# A nanobody against a type I restriction enzyme R protein N-terminal domain-containing protein

Target, a bacterial protein or possibly one domain of it: MYPEVSAWLERFLLQRHLRSEVRVLDTSHLPVYRALRRLNITGLPGDWESWDIRVDVLGIISSKQSTQLALVECKNSAITLAHLSQLLGYCRVVQPEYAFILSPVGVSDSLKRLVVTHGRRDVLEYQHPARKMARSIVISRWDMTTKSLDYASVITGDDNRTRV

Starting nanobody (VHH): EVKLVESGGGLVQPGGSLRLSCAASGSVRVLDIMGWYRQTPGKQRDLVADIDVFFRANYGDSVKGRFTISRDNTKNTVYLQMNSLKPEDTAVYYCYGRDINGREYWGQGTQVTVSS

Computed backbone of the complex, before any changes:
Amino acid sequence: MYPEVSAWLERFLLQRHLRSEVRVLDTSHLPVYRALRRLNITGLPGDWESWDIRVDVLGIISSKQSTQLALVECKNSAITLAHLSQLLGYCRVVQPEYAFILSPVGVSDSLKRLVVTHGRRDVLEYQHPARKMARSIVISRWDMTTKSLDYASVITGDDNRTRV
Amino acid sequence: EVKLVESGGGLVQPGGSLRLSCAASGSVRVLDIMGWYRQTPGKQRDLVADIDVFFRANYGDSVKGRFTISRDNTKNTVYLQMNSLKPEDTAVYYCYGRDINGREYWGQGTQVTVSS
């Protein structure tokens, strides 16, 4: 799962960030700050060396002026509120450009009821101090056959996406 | 092969509203970006709005606050709600799509005319 997720993330980021250098790493076994240090990443907020958090896959998007991050969590089971709550905490610290929770099983019934049935998409949002609009965690089923997201299963914040 | 089919254009008075739709059909491909460009005679196509698979949207400056883009990933369809239409919005509106590999697709265009 991690190699295929990494390949998908790299292609996705390259297409979105054409003028940037993109690097994608399996970071399941080390904290984010250590991965960033090993690669001598620059253009990070001043507090980056305190980011003692772990995610399964890390995307790094480097431009001349700044560095943006993508955080990916991969689950073997249904995605739960506990999984979401943990990544939200990480996102509040790191303020990544992208954040994903992926599972071949998809989202748990209880989390889907909370977010979709009860309309609580706000629980996916993390605030970015430098941006006009909040960023949201993306929850999706991972499609093992296509080796990509099942985009019909995407759950994220911003109520505008659901008004069709 | 992916085809983009627009609908919903037409003639409307200033201050009126129109809703454009564009459906992607053909081979099953995920379109990472879908959106709308418009063109008046003798000018280049200008971005009106686009939206990605995660519903992050971008708007041209002249339409912010008046137009709303949305998409339905299950139907491979993008919508453009156009409110408070002005004569300057008169153009051919083209559906645009780009897949995850960067391949671009264009619709045939639909005429929108805003006139008294």

The site combined helical residues of the target (W8, R11, F12, Q15, R16, Y151 and A152) with strand residues (Y98, F100, V138 and L149) and several loop residues, among them E97, R135, V154, T156 and R161. Both chains are numbered sequentially, so nanobody positions follow no antibody numbering scheme.

In the starting model, the binder's CDR2 made most of the contacts, through D52, V53, F54, F55 and R56. Its V30 in CDR1 and N73 in the framework lay against target Y151, while its I100 in CDR3 touched target F12.

All structures and effects on binding described here were computational predictions, and none was measured. Each design was made from the template, the best design up to that point, and compared with it.

## The CDR3 edge and CDR2

Under G102->S, the predicted interface with the target became weaker. Binder position 102, in CDR3, only grazed target Q15 as either glycine or serine. Elsewhere, the backbone of binder I100 gained a hydrogen bond to Q15, while binder D32 lost its salt bridge with target R16. Serine may have altered the shape of the loop, but its own contacts did not explain the result. The template kept its glycine.

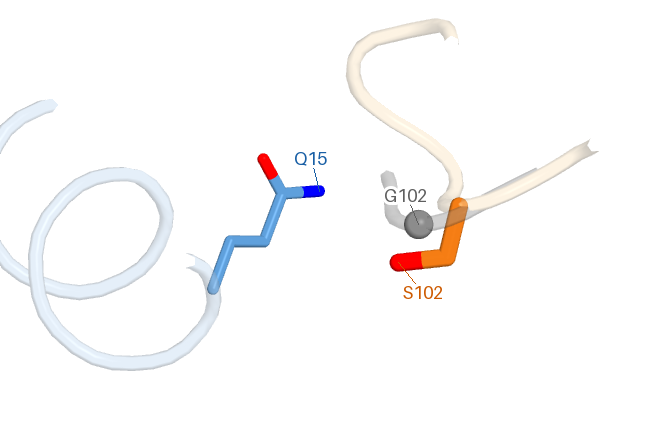
G102->S beside target Q15, with the old side chain in gray, the new one in orange and the target's residues in blue. Dashes in these pictures mark polar contacts in a single prediction; only those that persist from model to model count as bonds in the text.

When it came to D52->W, predicted binding got much worse. The binder's aspartate had both packed against target R16 and formed a salt bridge with it. Tryptophan still lay against R16 and reached target Y98, but it could not pair with the positive charge, and binder F55 lost touch with target R161. The extra surface apparently did not make up for losing a small, charged partner for R16, and the swap was dropped.

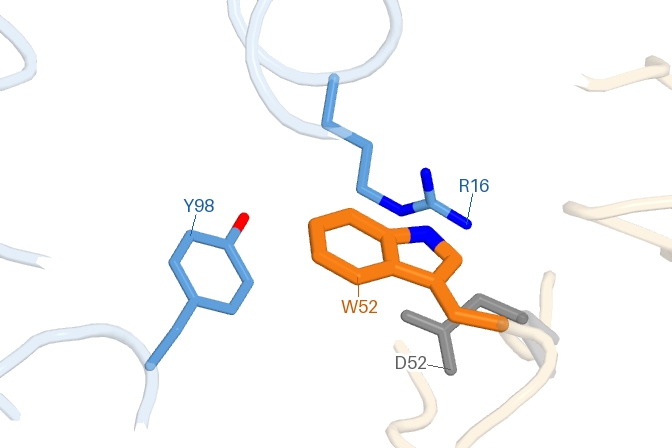
D52->W with target R16 and Y98.

Introducing F54->H lowered predicted binding sharply. The binder's phenylalanine had sat in a hydrophobic pocket formed by target F12, F100, V138, L149, Y151 and V154. With histidine, the nanobody could not be placed reliably, so there were no new contacts to read. Histidine is also a flat ring, but its nitrogens need hydrogen-bond partners that such a pocket would probably struggle to supply. F54 stayed in the template.

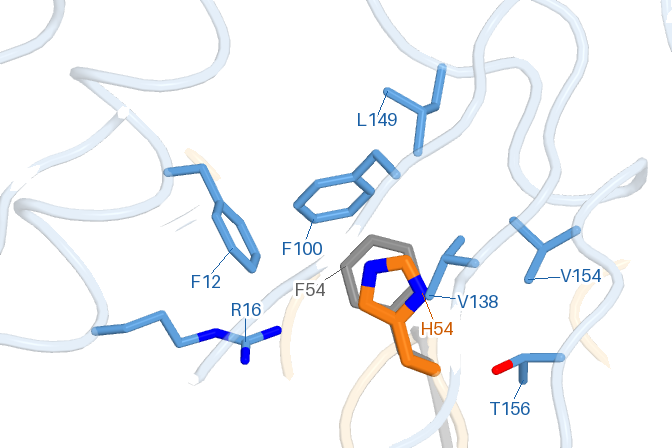
F54->H, laid onto the earlier pose, with target F12, F100, V138, L149 and V154.

What R56->L produced was essentially unaltered predicted binding. The binder's arginine had formed a salt bridge with target E97, hydrogen-bonded to its backbone and packed against target Y98 and R135, although R135 carried the same charge. With leucine the pose shifted, and the new side chain rested on target R161 and R163. Binder A57 made backbone hydrogen bonds with both, and binder D52 paired with R163, while binder F55 left target T156 and R161. One set of contacts seemed to have been traded for another of similar worth, and the template was unchanged.

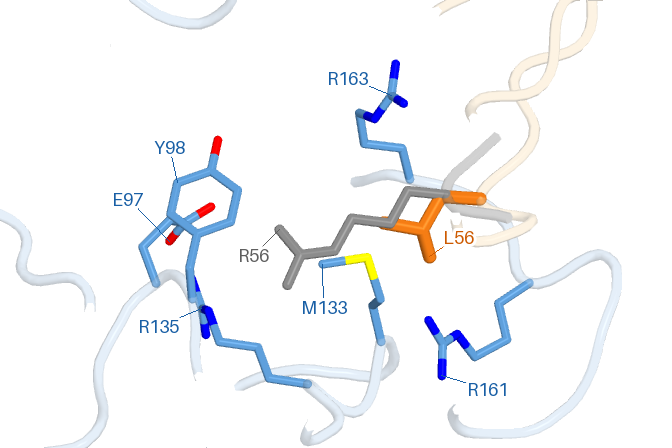
R56->L with target E97, Y98, R135, R161 and R163.

Under F55->L, the modelled interface weakened. The binder's phenylalanine had lain against T156 and R161 in a target loop, whereas leucine reached only T156. A broad aromatic ring can lie along an arginine side chain, and the smaller, branched leucine was probably a poorer match for that surface. It was not retained.

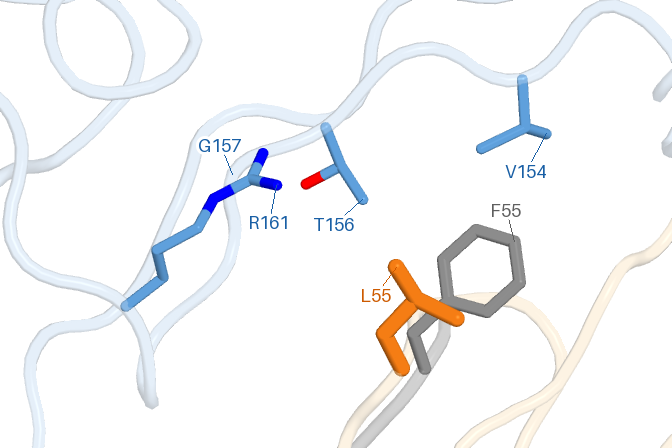
F55->L with target V154, T156 and R161.

As for F55->K, predicted binding again got worse. Lysine kept neither of the ring's contacts with target T156 and R161, and it brought its positive charge close to target R121. Lost packing was the likely cost shared with leucine, with repulsion perhaps adding to it here. The template kept F55.

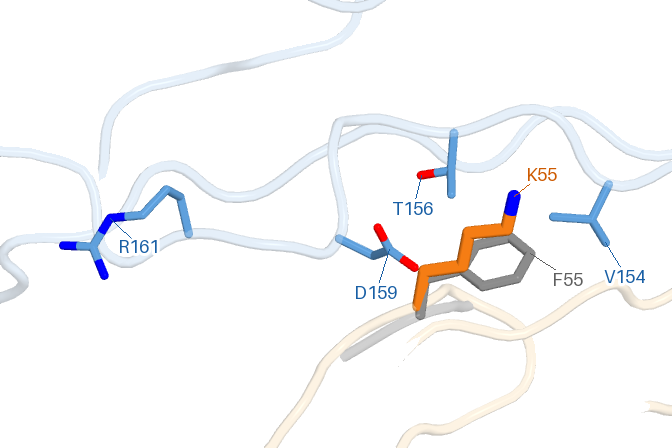
F55->K with target V154, T156, D159 and R161.

## Around target R16 and the hydrophobic pocket

Introducing I33->E lowered predicted binding. This CDR1 position of the binder only brushed target R16, before and after the swap, and the glutamate formed no salt bridge with it. Binder I100 picked up a contact with target R11, but the contacts gave no clear reason for the decline. An acid near an arginine was evidently not enough, and I33 remained.

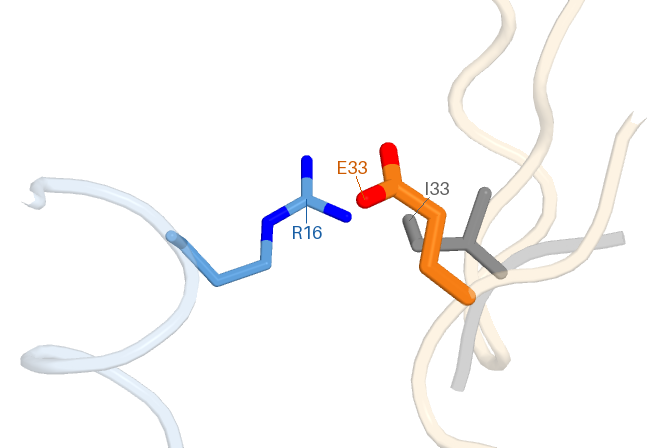
I33->E beside target R16.

What I33->S, D52->P and G102->E produced together was far weaker predicted binding, with no dependable model of the complex. In the template, binder I33 and G102 had been marginal contacts of target R16 and Q15, respectively, while D52 had held a salt bridge with R16. Proline removed that charge and would have constrained the CDR2 backbone. This made it a plausible culprit, but the three effects could not be separated, and all three swaps were discarded.

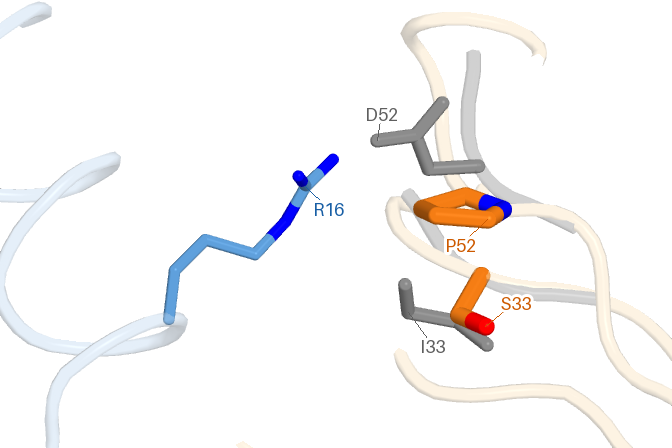
D52->P and I33->S, laid onto the earlier pose, with target R16.

Under F54->Q, the predicted interface became far weaker, and the nanobody again had no trustworthy placement. Glutamine offered a flexible chain with a polar amide where the phenylalanine had packed among target F12, F100, V138 and their neighbors. As with histidine, the likely difficulty was taking a polar group out of water and into hydrophobic surroundings. The starting sequence remained the template.

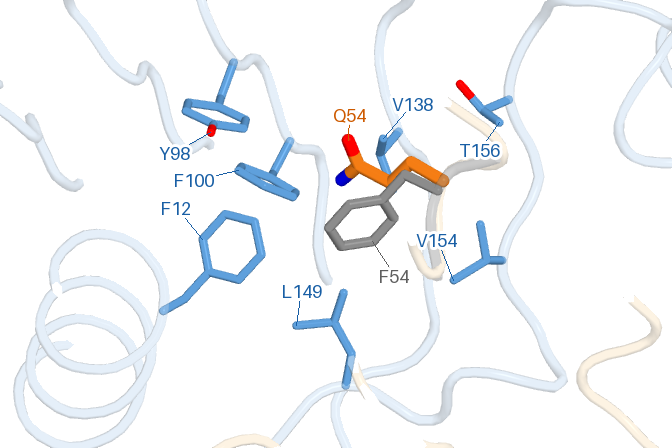
F54->Q, laid onto the earlier pose, with target F12, Y98, F100, V138 and L149.

When it came to D32->Y, predicted binding got better. The aspartate, in the binder's CDR1, had made a salt bridge with target R16. Tyrosine instead packed against target F12 and Y151 and hydrogen-bonded to target W8 and Y151, a sensible use of a ring tipped with a hydroxyl. Nor was R16 abandoned: binder D50 formed a new salt bridge with it, I33 packed against it and the backbone of R56 hydrogen-bonded to it. The gain may have come from both the new ring and this rearrangement. The design became the template.

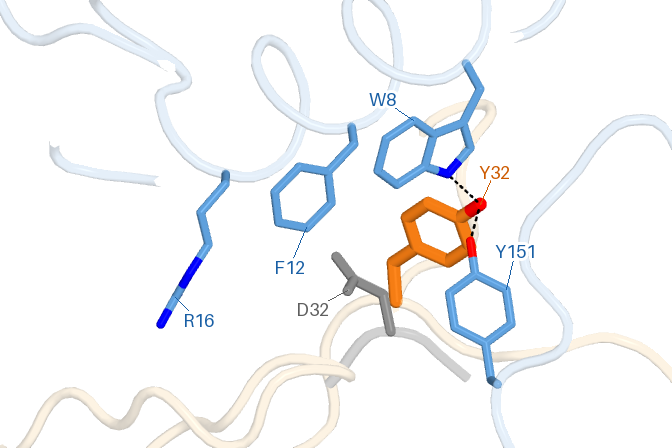
D32->Y with target W8, F12, R16 and Y151.

Introducing R56->P greatly lowered predicted binding and left the pose uncertain. In the new template, binder R56 had hydrogen-bonded to the backbone of target E97 and S136, packed against target Y98 and used its own backbone to bond with target R16. Since leucine had been tolerated here in the starting design, loss of the arginine side chain seemed an incomplete explanation. Proline also lacks a backbone NH and restricts the turn of the chain, which may have disrupted CDR2. The swap was rejected.

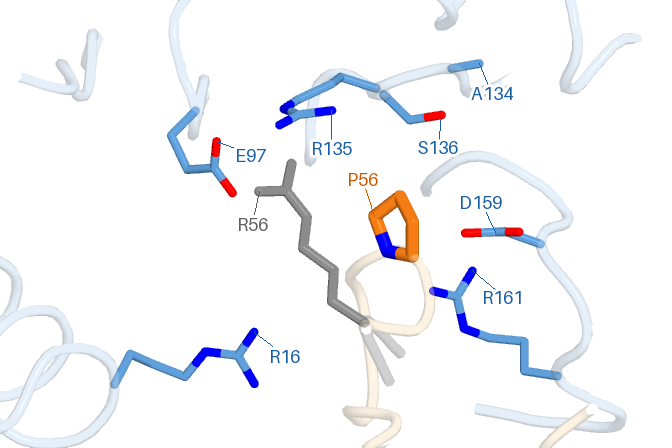
R56->P with target R16, E97, R135 and S136.

What F54->R, F55->E and I100->Y produced in combination was much weaker predicted binding, with no credible placement on the target. Binder F54 had filled the pocket, which now included target W8. Binder F55 had rested on target T156, N160 and R161, and binder I100 on target R11. Charging both CDR2 positions was probably costly, given the earlier polar swaps there, but no single change could be blamed and the effect of Y100 remained unknown. None was carried forward.

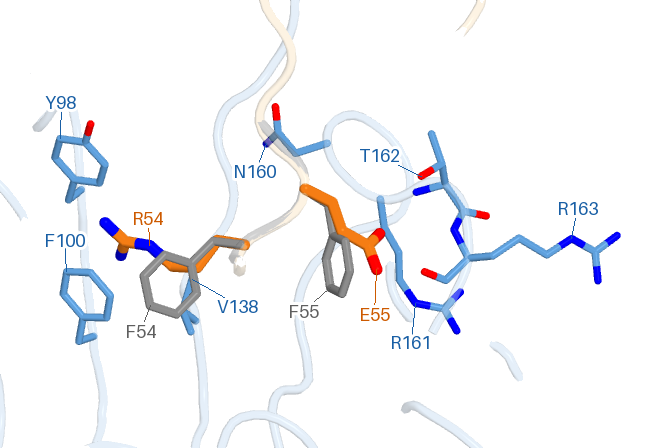
F54->R and F55->E, laid onto the earlier pose, with target Y98, F100, V138, N160 and R161.

Under F54->D, the modelled interface became far weaker, and no reliable pose emerged. Aspartate was too short to replace the ring's packing against target W8, F12, F100, V138, L149, Y151 and V154. Burying its negative charge among those side chains would also be expected to carry a heavy penalty. The template stood.

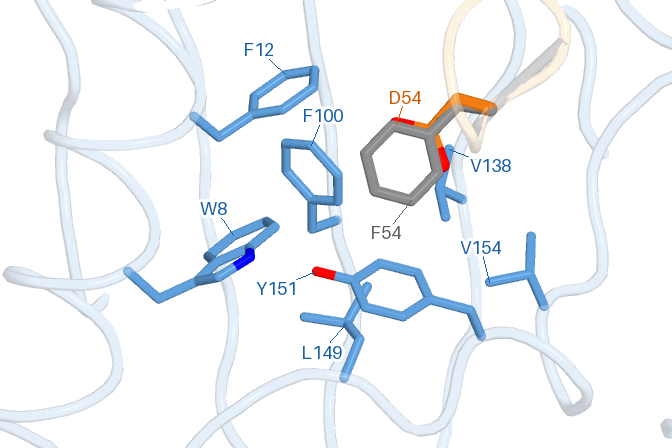
F54->D, laid onto the earlier pose, with target W8, F12, F100, V138, L149, Y151 and V154.

As for F54->I, predicted binding got better. Isoleucine kept the contacts with target F12, F100 and V138 and added target Y98, while giving up W8, L149, Y151 and V154. Nearby, binder V53 came to rest on target F12, and binder Y32 moved from target Y151 toward R11 and Q15. Binder R98 lost a contact with target L18. Taken with the polar swaps, this suggested that the pocket needed a hydrophobic occupant, though not necessarily an aromatic one, and that fit mattered more than reach. I54 joined Y32 in the template.

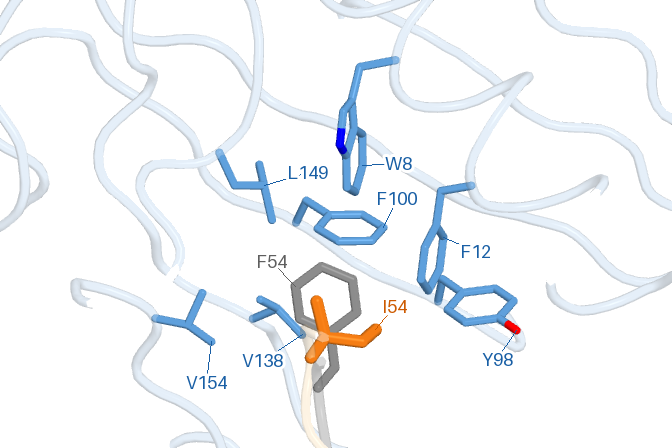
F54->I with target W8, F12, Y98, F100, V138, L149 and V154.

## The helix bearing Q15 and the loop bearing D159

Introducing Y32->D, F55->L and A57->T together lowered predicted binding. Binder D32 recovered its salt bridge with target R16 but gave up the tyrosine's contacts with target W8, R11, F12 and Q15, and binder D50 lost its own bridge to R16. Leucine at binder position 55 kept only target T156, losing V154 and R161. Binder A57 had scarcely touched R16, whereas threonine hydrogen-bonded to target D159 through both side chain and backbone. D32 and L55 had each been the less favored option in earlier single comparisons, so they may have masked any benefit from T57. The template was retained.

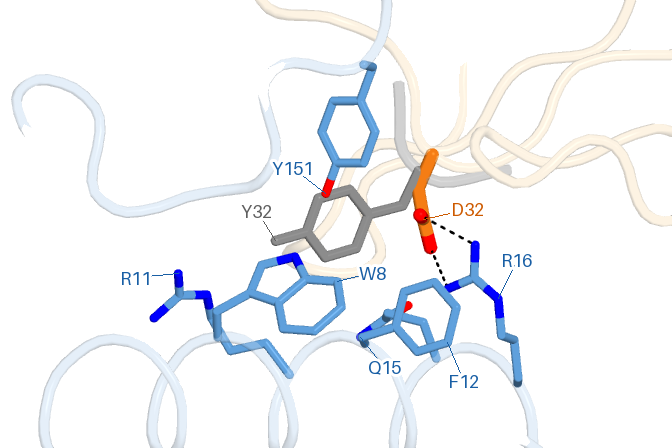
Y32->D with target W8, R11, F12, Q15, R16 and Y151.

What N101->D produced was little change in predicted binding. The asparagine in the binder's CDR3 had only skimmed target Q15, and aspartate skimmed Q15 and R11 without forming a salt bridge. The backbone of binder I100 gained a hydrogen bond to Q15, and binder Y32 exchanged its packing on R11 for a hydrogen bond to target Y151. The position seemed too peripheral for the added charge to matter, and N101 was kept.

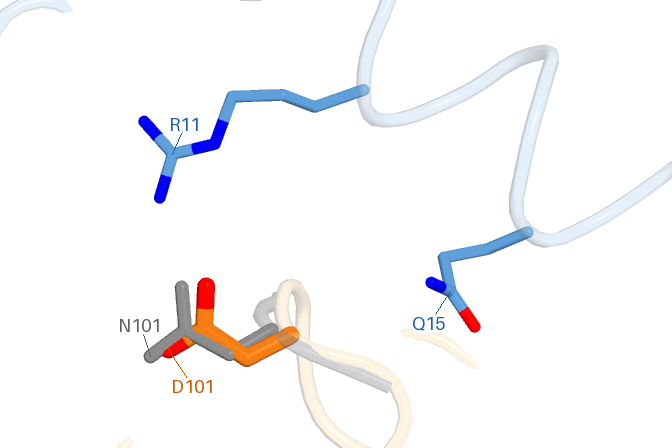
N101->D with target R11 and Q15.

Under Y32->T, R98->Q and G102->P together, the predicted interface became stronger. Binder T32 gave up the tyrosine's bond to target W8 and its packing along the helix, and hydrogen-bonded to target Q15 instead. Binder R98 had bonded to the backbone of Q15, while Q98 both hydrogen-bonded to that residue and packed against it. P102, like the glycine, only grazed Q15, though it may have stiffened CDR3. The backbone of binder D99 also bonded to Q15, and binder I100 took up a contact with target F12 as binder V53 lost one. The polar network around Q15 was a plausible source of the gain, but no swap could be credited alone. All three were carried forward.

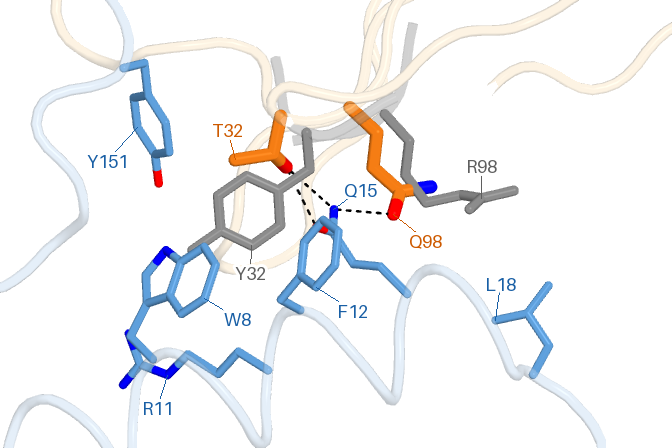
Y32->T and R98->Q with target W8, R11, F12, Q15 and Y151.

## The interface as a whole

That design was the best overall. It differed from the start by D32->T, F54->I, R98->Q and G102->P, had a confidently modelled interface and was predicted to bind far better.

Final nanobody: EVKLVESGGGLVQPGGSLRLSCAASGSVRVLTIMGWYRQTPGKQRDLVADIDVIFRANYGDSVKGRFTISRDNTKNTVYLQMNSLKPEDTAVYYCYGQDINPREYWGQGTQVTVSS

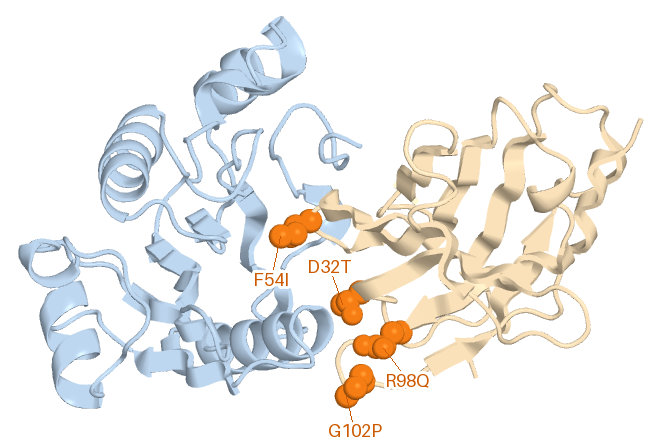
The final complex, with the target in pale blue, the binder in pale orange and the side chains that differ from the start as orange spheres.

The predictions favored, above all, a hydrophobic side chain at binder position 54, set against target F12, Y98, F100 and V138. Isoleucine was preferred to phenylalanine, and every design with a polar or charged residue there lost its reliable pose. At position 55, they favored phenylalanine over leucine or lysine against the neighboring target loop.

Around that core, the predictions favored aspartate at binder position 52, which together with D50 paired with target R16. Target Q15 was well served by small or medium-sized neutral polar partners, T32 and Q98, at least in combination with P102. Binder V30, V53 and N73 lay against target Y151 at both start and finish, but were never varied.

Binder position 56 accepted arginine or, with a shifted pose, leucine, and position 101 accepted asparagine or aspartate. The predictions argued against proline at 56, tryptophan at 52, glutamate at 33 and serine at 102, and most consistently against putting polarity into the hydrophobic pocket.